The target was Mobilization protein: MTPLEYYLKRKEDSRQELATLIAQANQLIGDTHNSLNTHTNQGSNIGNIKMLSQQLQQLTSRIELEKQKGDMLESICLTLTTEG

The starting antibody Fv, numbered sequentially along each chain: VH: DVQLQESGPSLVKPSQTLSLTCSVTGDSVSNNDWSWIRKFPGNRLEYMGYVNRYGNTYYNPSLKSRISITRDTSKNQYYLDLNSVTTEDTATYYCANYSFDYWGQGTLVTVSA VL: DIVLTQSPATLSVTPGNSVSLSCRASQSVGTDFHWYQQKSHESPRLLIKYIVVRDSGIPSRFRGRGRGTRFRLSINSVETEDFGMYFCQQRGTLPLTFGGGTKLEIK

All structures and outcomes here came from comparing computed models of the complex, and none was measured.

## VL Thr31 to Ala

VL Thr31, in CDR-L1, hydrogen-bonded to target Lys11 and Glu74, made a backbone hydrogen bond to Glu74, and lay against Glu74, Cys77 and Leu78. With Ala in its place, the variant ranked far worse than the starting design, which remained the incumbent. The antibody could no longer be placed reliably on the target. Ala lacks both the hydroxyl and the branch of Thr, so it probably gave up polar and packing contacts together.

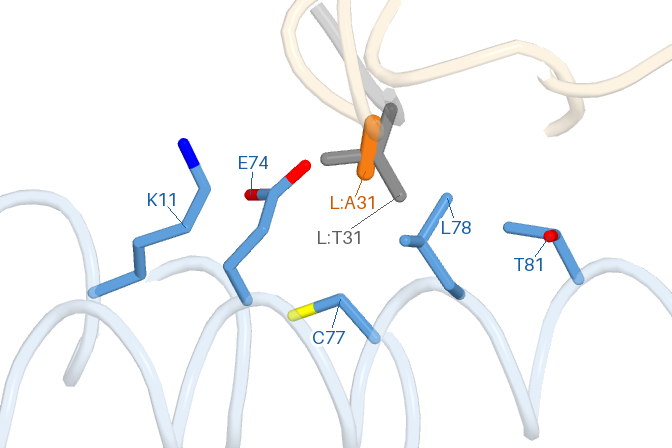
VL Thr31 to Ala, with the old side chain in gray, the new one in orange, and target Lys11, Glu74, Cys77 and Leu78 in blue. Each close-up shows one of several predicted models, with close polar atoms joined by dashes; a bond that most other predictions lack is treated as absent in the text.

## VH Tyr54 to Leu

In CDR-H2, Leu replaced VH Tyr54, which covered target Ala19, Thr20 and Ala23 and hydrogen-bonded to Thr20. Predicted binding was about the same, and the substitution was not kept. Leu touched only Thr20, which suggested that the wider contacts of Tyr brought little net benefit.

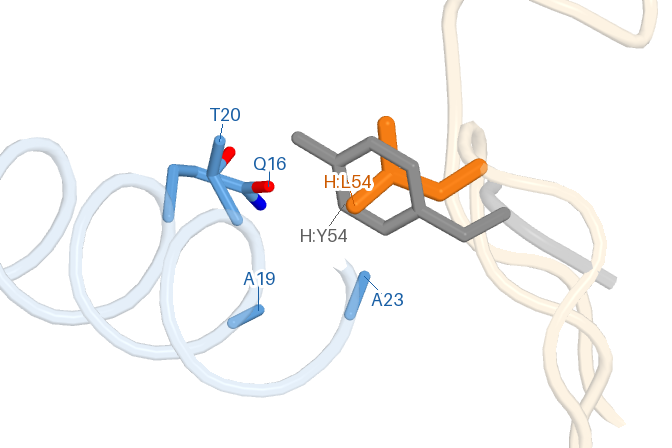
VH Tyr54 to Leu, beside target Ala19, Thr20 and Ala23.

## VL Tyr50 to Val

VL Tyr50, a CDR-L2 residue resting on target Leu8, was changed to Val. The variant was expected to be a much weaker binder and was dropped. Its model gave no dependable binding position. Val is hydrophobic but may have been too short to replace the ring against Leu8.

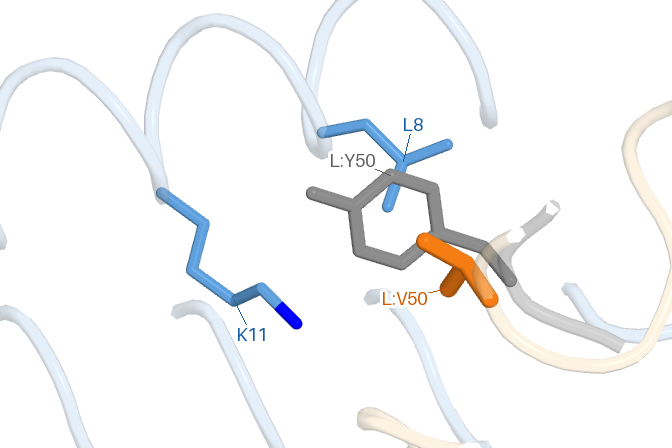
VL Tyr50 to Val, near target Leu8 and Lys11.

## VL Thr31 to Gly

Gly removed the whole side chain of VL Thr31 from its site among target Lys11, Glu74, Cys77 and Leu78. This was predicted to diminish binding sharply, so Thr stayed. As with Ala, the arrangement of the complex was uncertain. The two results pointed to a need for the Thr side chain, and Gly may also have loosened the loop.

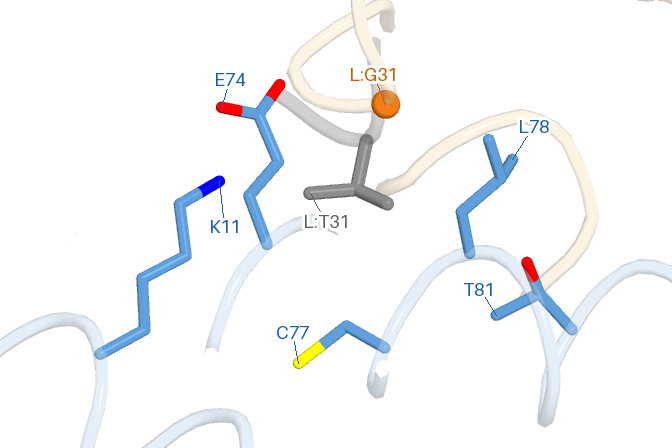
VL Thr31 to Gly, with target Lys11, Glu74, Cys77 and Leu78.

## VL Val53 to Ala

VL Val53 in CDR-L2, which made a hydrophobic contact with target Leu4, was shortened to Ala. The variant ranked far worse and was discarded. No trustworthy complex emerged, so lost packing against Leu4 was only a plausible explanation.

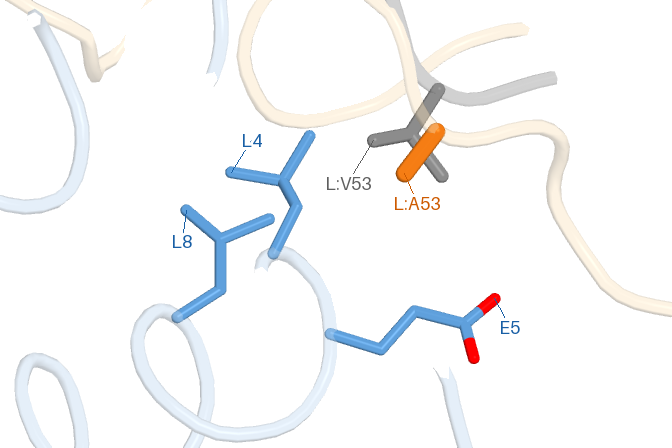
VL Val53 to Ala, near target Leu4, Glu5 and Leu8.

## VH Asn56 to Met

Met was substituted for VH Asn56, a CDR-H2 residue that only grazed target Ala23 and Asn26. The variant was predicted to bind more tightly and became the incumbent. Met settled against target Ile22, Ala23 and Asn26. Its longer, flexible, nonpolar side chain probably covered a partly hydrophobic stretch of helix that Asn could scarcely reach.

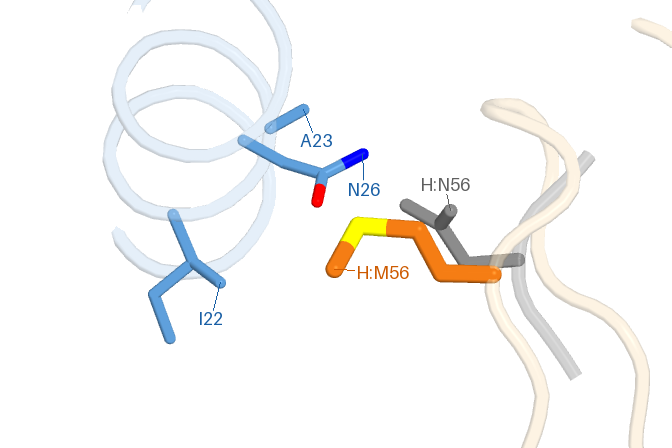
VH Asn56 to Met, beside target Ile22, Ala23 and Asn26.

## VH Tyr54 to His

With VH Met56 in place, His replaced VH Tyr54, which still lay over target Ala19, Thr20 and Ala23 and hydrogen-bonded to Thr20. This variant ranked better, and His was carried forward. It made the same packing contacts and hydrogen bond, so the contacts did not explain the gain. A compact polar ring may simply have fitted more comfortably than Tyr while retaining what Leu had lost.

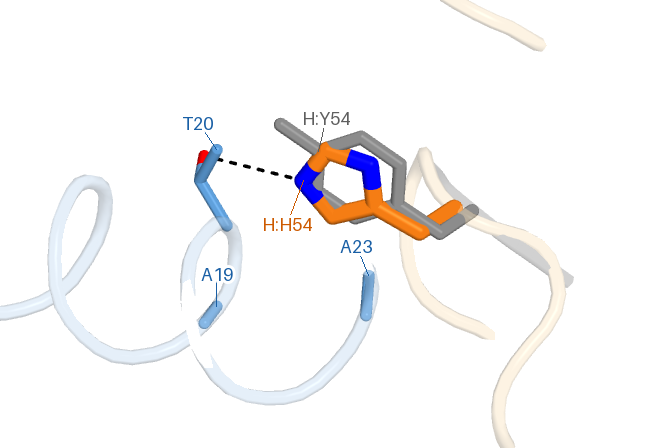
VH Tyr54 to His, with target Ala19, Thr20 and Ala23.

## VL Tyr50 to Asp

The ring of VL Tyr50, against target Leu8, was exchanged for the carboxylate of Asp. The variant was predicted to bind more weakly, and Tyr was retained. Asp still touched Leu8, but a short, charged group was probably a poor partner for it. Both Asp and Val were consistent with a preference for a broad aromatic surface here.

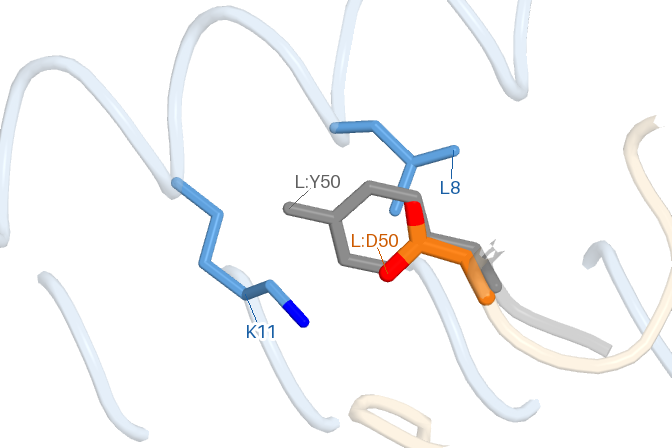
VL Tyr50 to Asp, near target Leu8 and Lys11.

## VH Asp33 to Leu

VH Asp33 in CDR-H1 formed a salt bridge with target Arg15 and a hydrogen bond with Gln16. Changing it to Leu left the ranking essentially level, and the incumbent stood.

Leu made no lasting contact. However, VH Tyr98 moved from target Arg15 to pack and hydrogen-bond with Glu12, VL Asp32 gained a salt bridge to target Lys11, and VH Arg53 no longer sat near the like-charged Arg15. These shifts may have offset the loss.

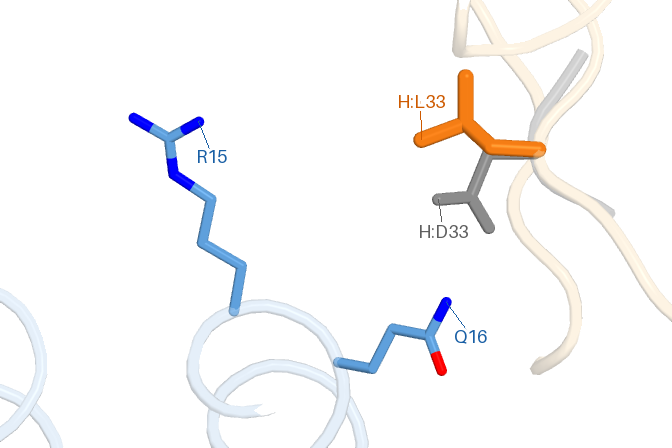
VH Asp33 to Leu, beside target Arg15 and Gln16.

## VL Val52 to Leu

VL Val52 in CDR-L2, which brushed target Leu4 and Thr81 in the incumbent, was lengthened to Leu. Expected binding hardly changed, and Val stayed. Leu met both residues more fully, and VL Ile51 also came against Thr81, but closer packing there apparently added little.

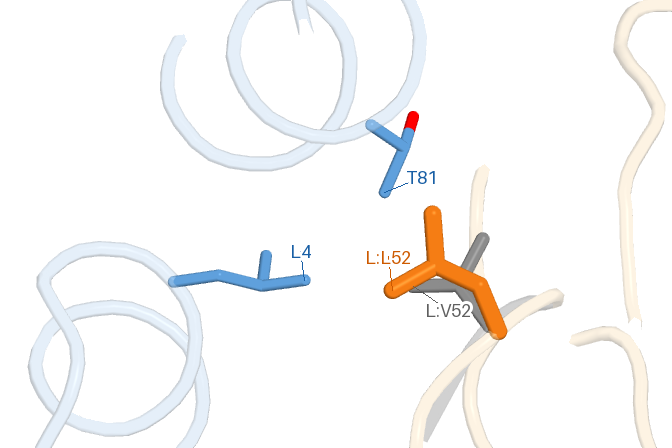
VL Val52 to Leu, with target Leu4 and Thr81.

## VH Arg53 to Met, Met56 to Gln and Tyr98 to Gly

Three VH substitutions came together. Arg53 in CDR-H2, which packed and hydrogen-bonded with target Gln16 close to the like-charged Arg15, became Met. Met56, on target Ile22, Ala23 and Asn26, became Gln, and Tyr98 in CDR-H3, against target Arg15, became Gly. The combination ranked worse and was set aside.

VH Met53 touched Gln16 without a hydrogen bond, VH Gln56 reached only Ala23, and VH Gly98 had no stable contact. Thinner CDR-H2 contacts were a possible cause, though no substitution could be blamed alone.

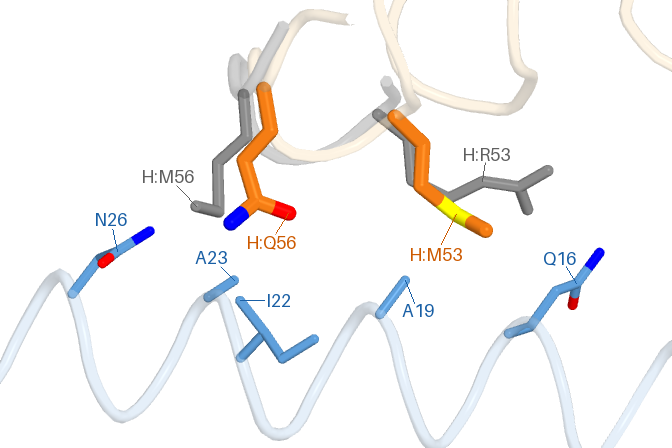
VH Met56 to Gln and Arg53 to Met, with target Gln16, Ile22, Ala23 and Asn26.

## VL Asp32 to Ser

Ser replaced VL Asp32, a CDR-L1 residue in marginal contact with target Lys11. The variant was predicted to bind far more weakly and was not adopted. The antibody sat differently on the target, with Ser touching and hydrogen-bonding to target Glu12. The negative charge may have helped orient the antibody more than its slight contact implied.

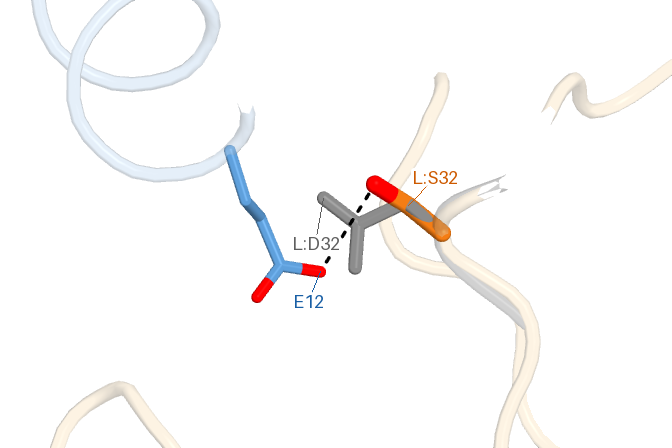
VL Asp32 to Ser near target Glu12, with the old binder laid onto the new pose.

## VH Tyr98 to Phe, VL Tyr50 to Arg and VL Ile51 to Leu

This variant altered VH Tyr98 on target Arg15, VL Tyr50 on target Leu8, and VL Ile51, which skimmed target Thr81. It ranked far worse, leaving the incumbent unchanged. The modelled complex was too uncertain to show new contacts. Losing VL Tyr50 had been unfavorable twice before, making Arg a reasonable suspect, but its effect was not isolated.

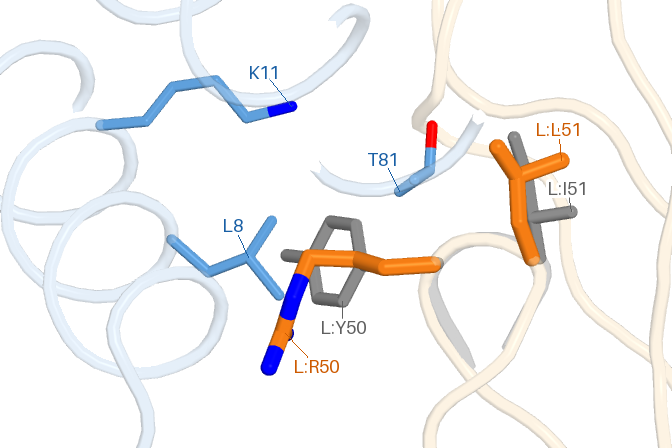
VL Tyr50 to Arg and Ile51 to Leu, laid onto the earlier design's pose, with target Leu8, Lys11 and Thr81.

## VH Asn31 to Ser, VH Tyr98 to Gly and VL Leu96 to Trp

Of the residues replaced here, only VH Tyr98 consistently touched the target, at Arg15; VH Asn31 in CDR-H1 and VL Leu96 in CDR-L3 did not. The variant was expected to be a stronger binder, and all three substitutions passed into the incumbent.

None of the new residues held a contact. Instead, VL Asp32 formed salt bridges with target Lys11 and Arg15, although it also neared the like-charged Glu12. Arg15 lost its salt bridge to VH Asp33 and its unfavorable proximity to VH Arg53. The benefit may have come from this rearrangement of charges, with no single substitution clearly responsible.

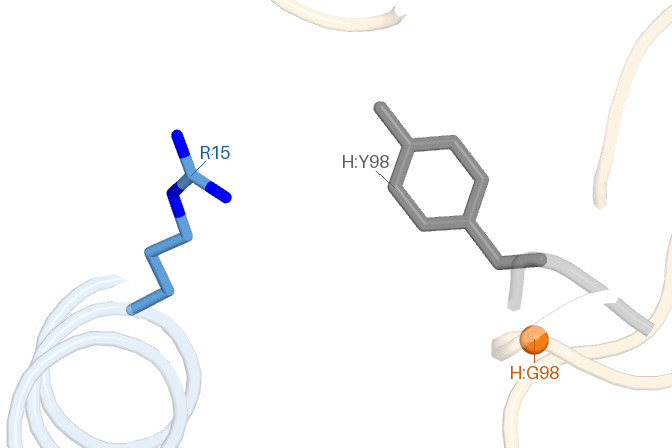
VH Tyr98 to Gly, beside target Arg15.

## VH Asn52 to Met, VL Ile51 to Leu and VL Val52 to Leu

All three original residues made only glancing contacts: VH Asn52 in CDR-H2 with target Ala19, VL Ile51 with target Thr81, and VL Val52 with target Leu4 and Thr81. Together the substitutions were predicted to diminish binding greatly, and they were rejected.

Each new side chain pressed more closely on those same partners. However, VH Met56 lost contact with target Asn26, and target Arg15 switched from VL Asp32 back to VH Asp33, which also replaced Asp32 as the acid near target Glu12. The added packing may have displaced more useful interactions.

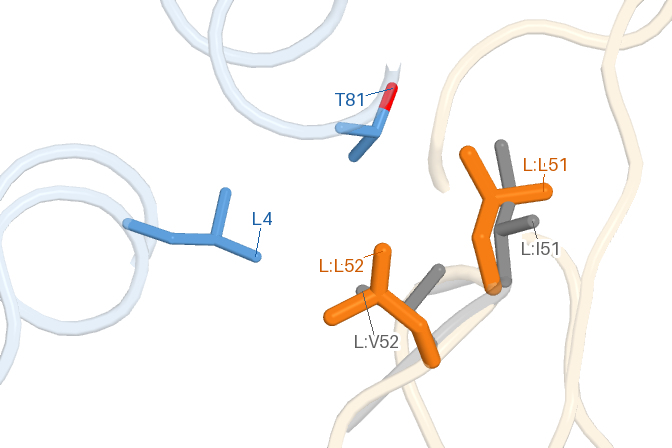
VL Val52 to Leu and Ile51 to Leu, near target Leu4 and Thr81.

## What the predictions favored

The best design carried VH Asn31 to Ser, Tyr54 to His, Asn56 to Met and Tyr98 to Gly, plus VL Leu96 to Trp. It ranked far better than the start, and its interface was modelled with confidence.

Its sequence was: VH: DVQLQESGPSLVKPSQTLSLTCSVTGDSVSSNDWSWIRKFPGNRLEYMGYVNRHGMTYYNPSLKSRISITRDTSKNQYYLDLNSVTTEDTATYYCANGSFDYWGQGTLVTVSA VL: DIVLTQSPATLSVTPGNSVSLSCRASQSVGTDFHWYQQKSHESPRLLIKYIVVRDSGIPSRFRGRGRGTRFRLSINSVETEDFGMYFCQQRGTLPWTFGGGTKLEIK

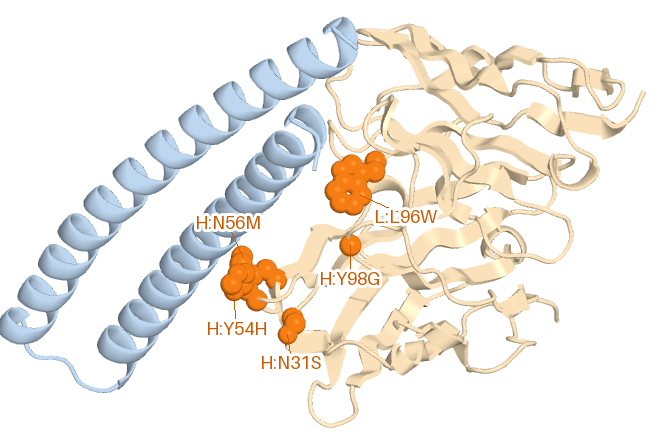
The whole final complex, with the target in pale blue, the binder in pale orange and side chains that differ from the start as orange spheres.

On VL, the predictions favored Thr31 as a small hydrogen-bonding anchor at target Lys11 and Glu74, an acid at position 32 facing Lys11 and Arg15, and aromatic Tyr50 over Leu8 and Glu12. Val was preferred to Ala at VL position 53. VL framework Arg67 contacted target Thr82 but was never varied.

On VH, they favored a compact polar ring at position 54, over target Ala19, Thr20 and Ala23, and a long nonpolar side chain at 56, reaching Ile22, Ala23 and Asn26. VH Asp33 and Arg53 hydrogen-bonded to target Gln16, though Asp33 had earlier tolerated Leu.

The changes to avoid were trimming VL Thr31 or Val53, replacing the ring of VL Tyr50, and removing the charge of VL Asp32. Fuller packing near target Leu4 and Thr81 brought no predicted gain.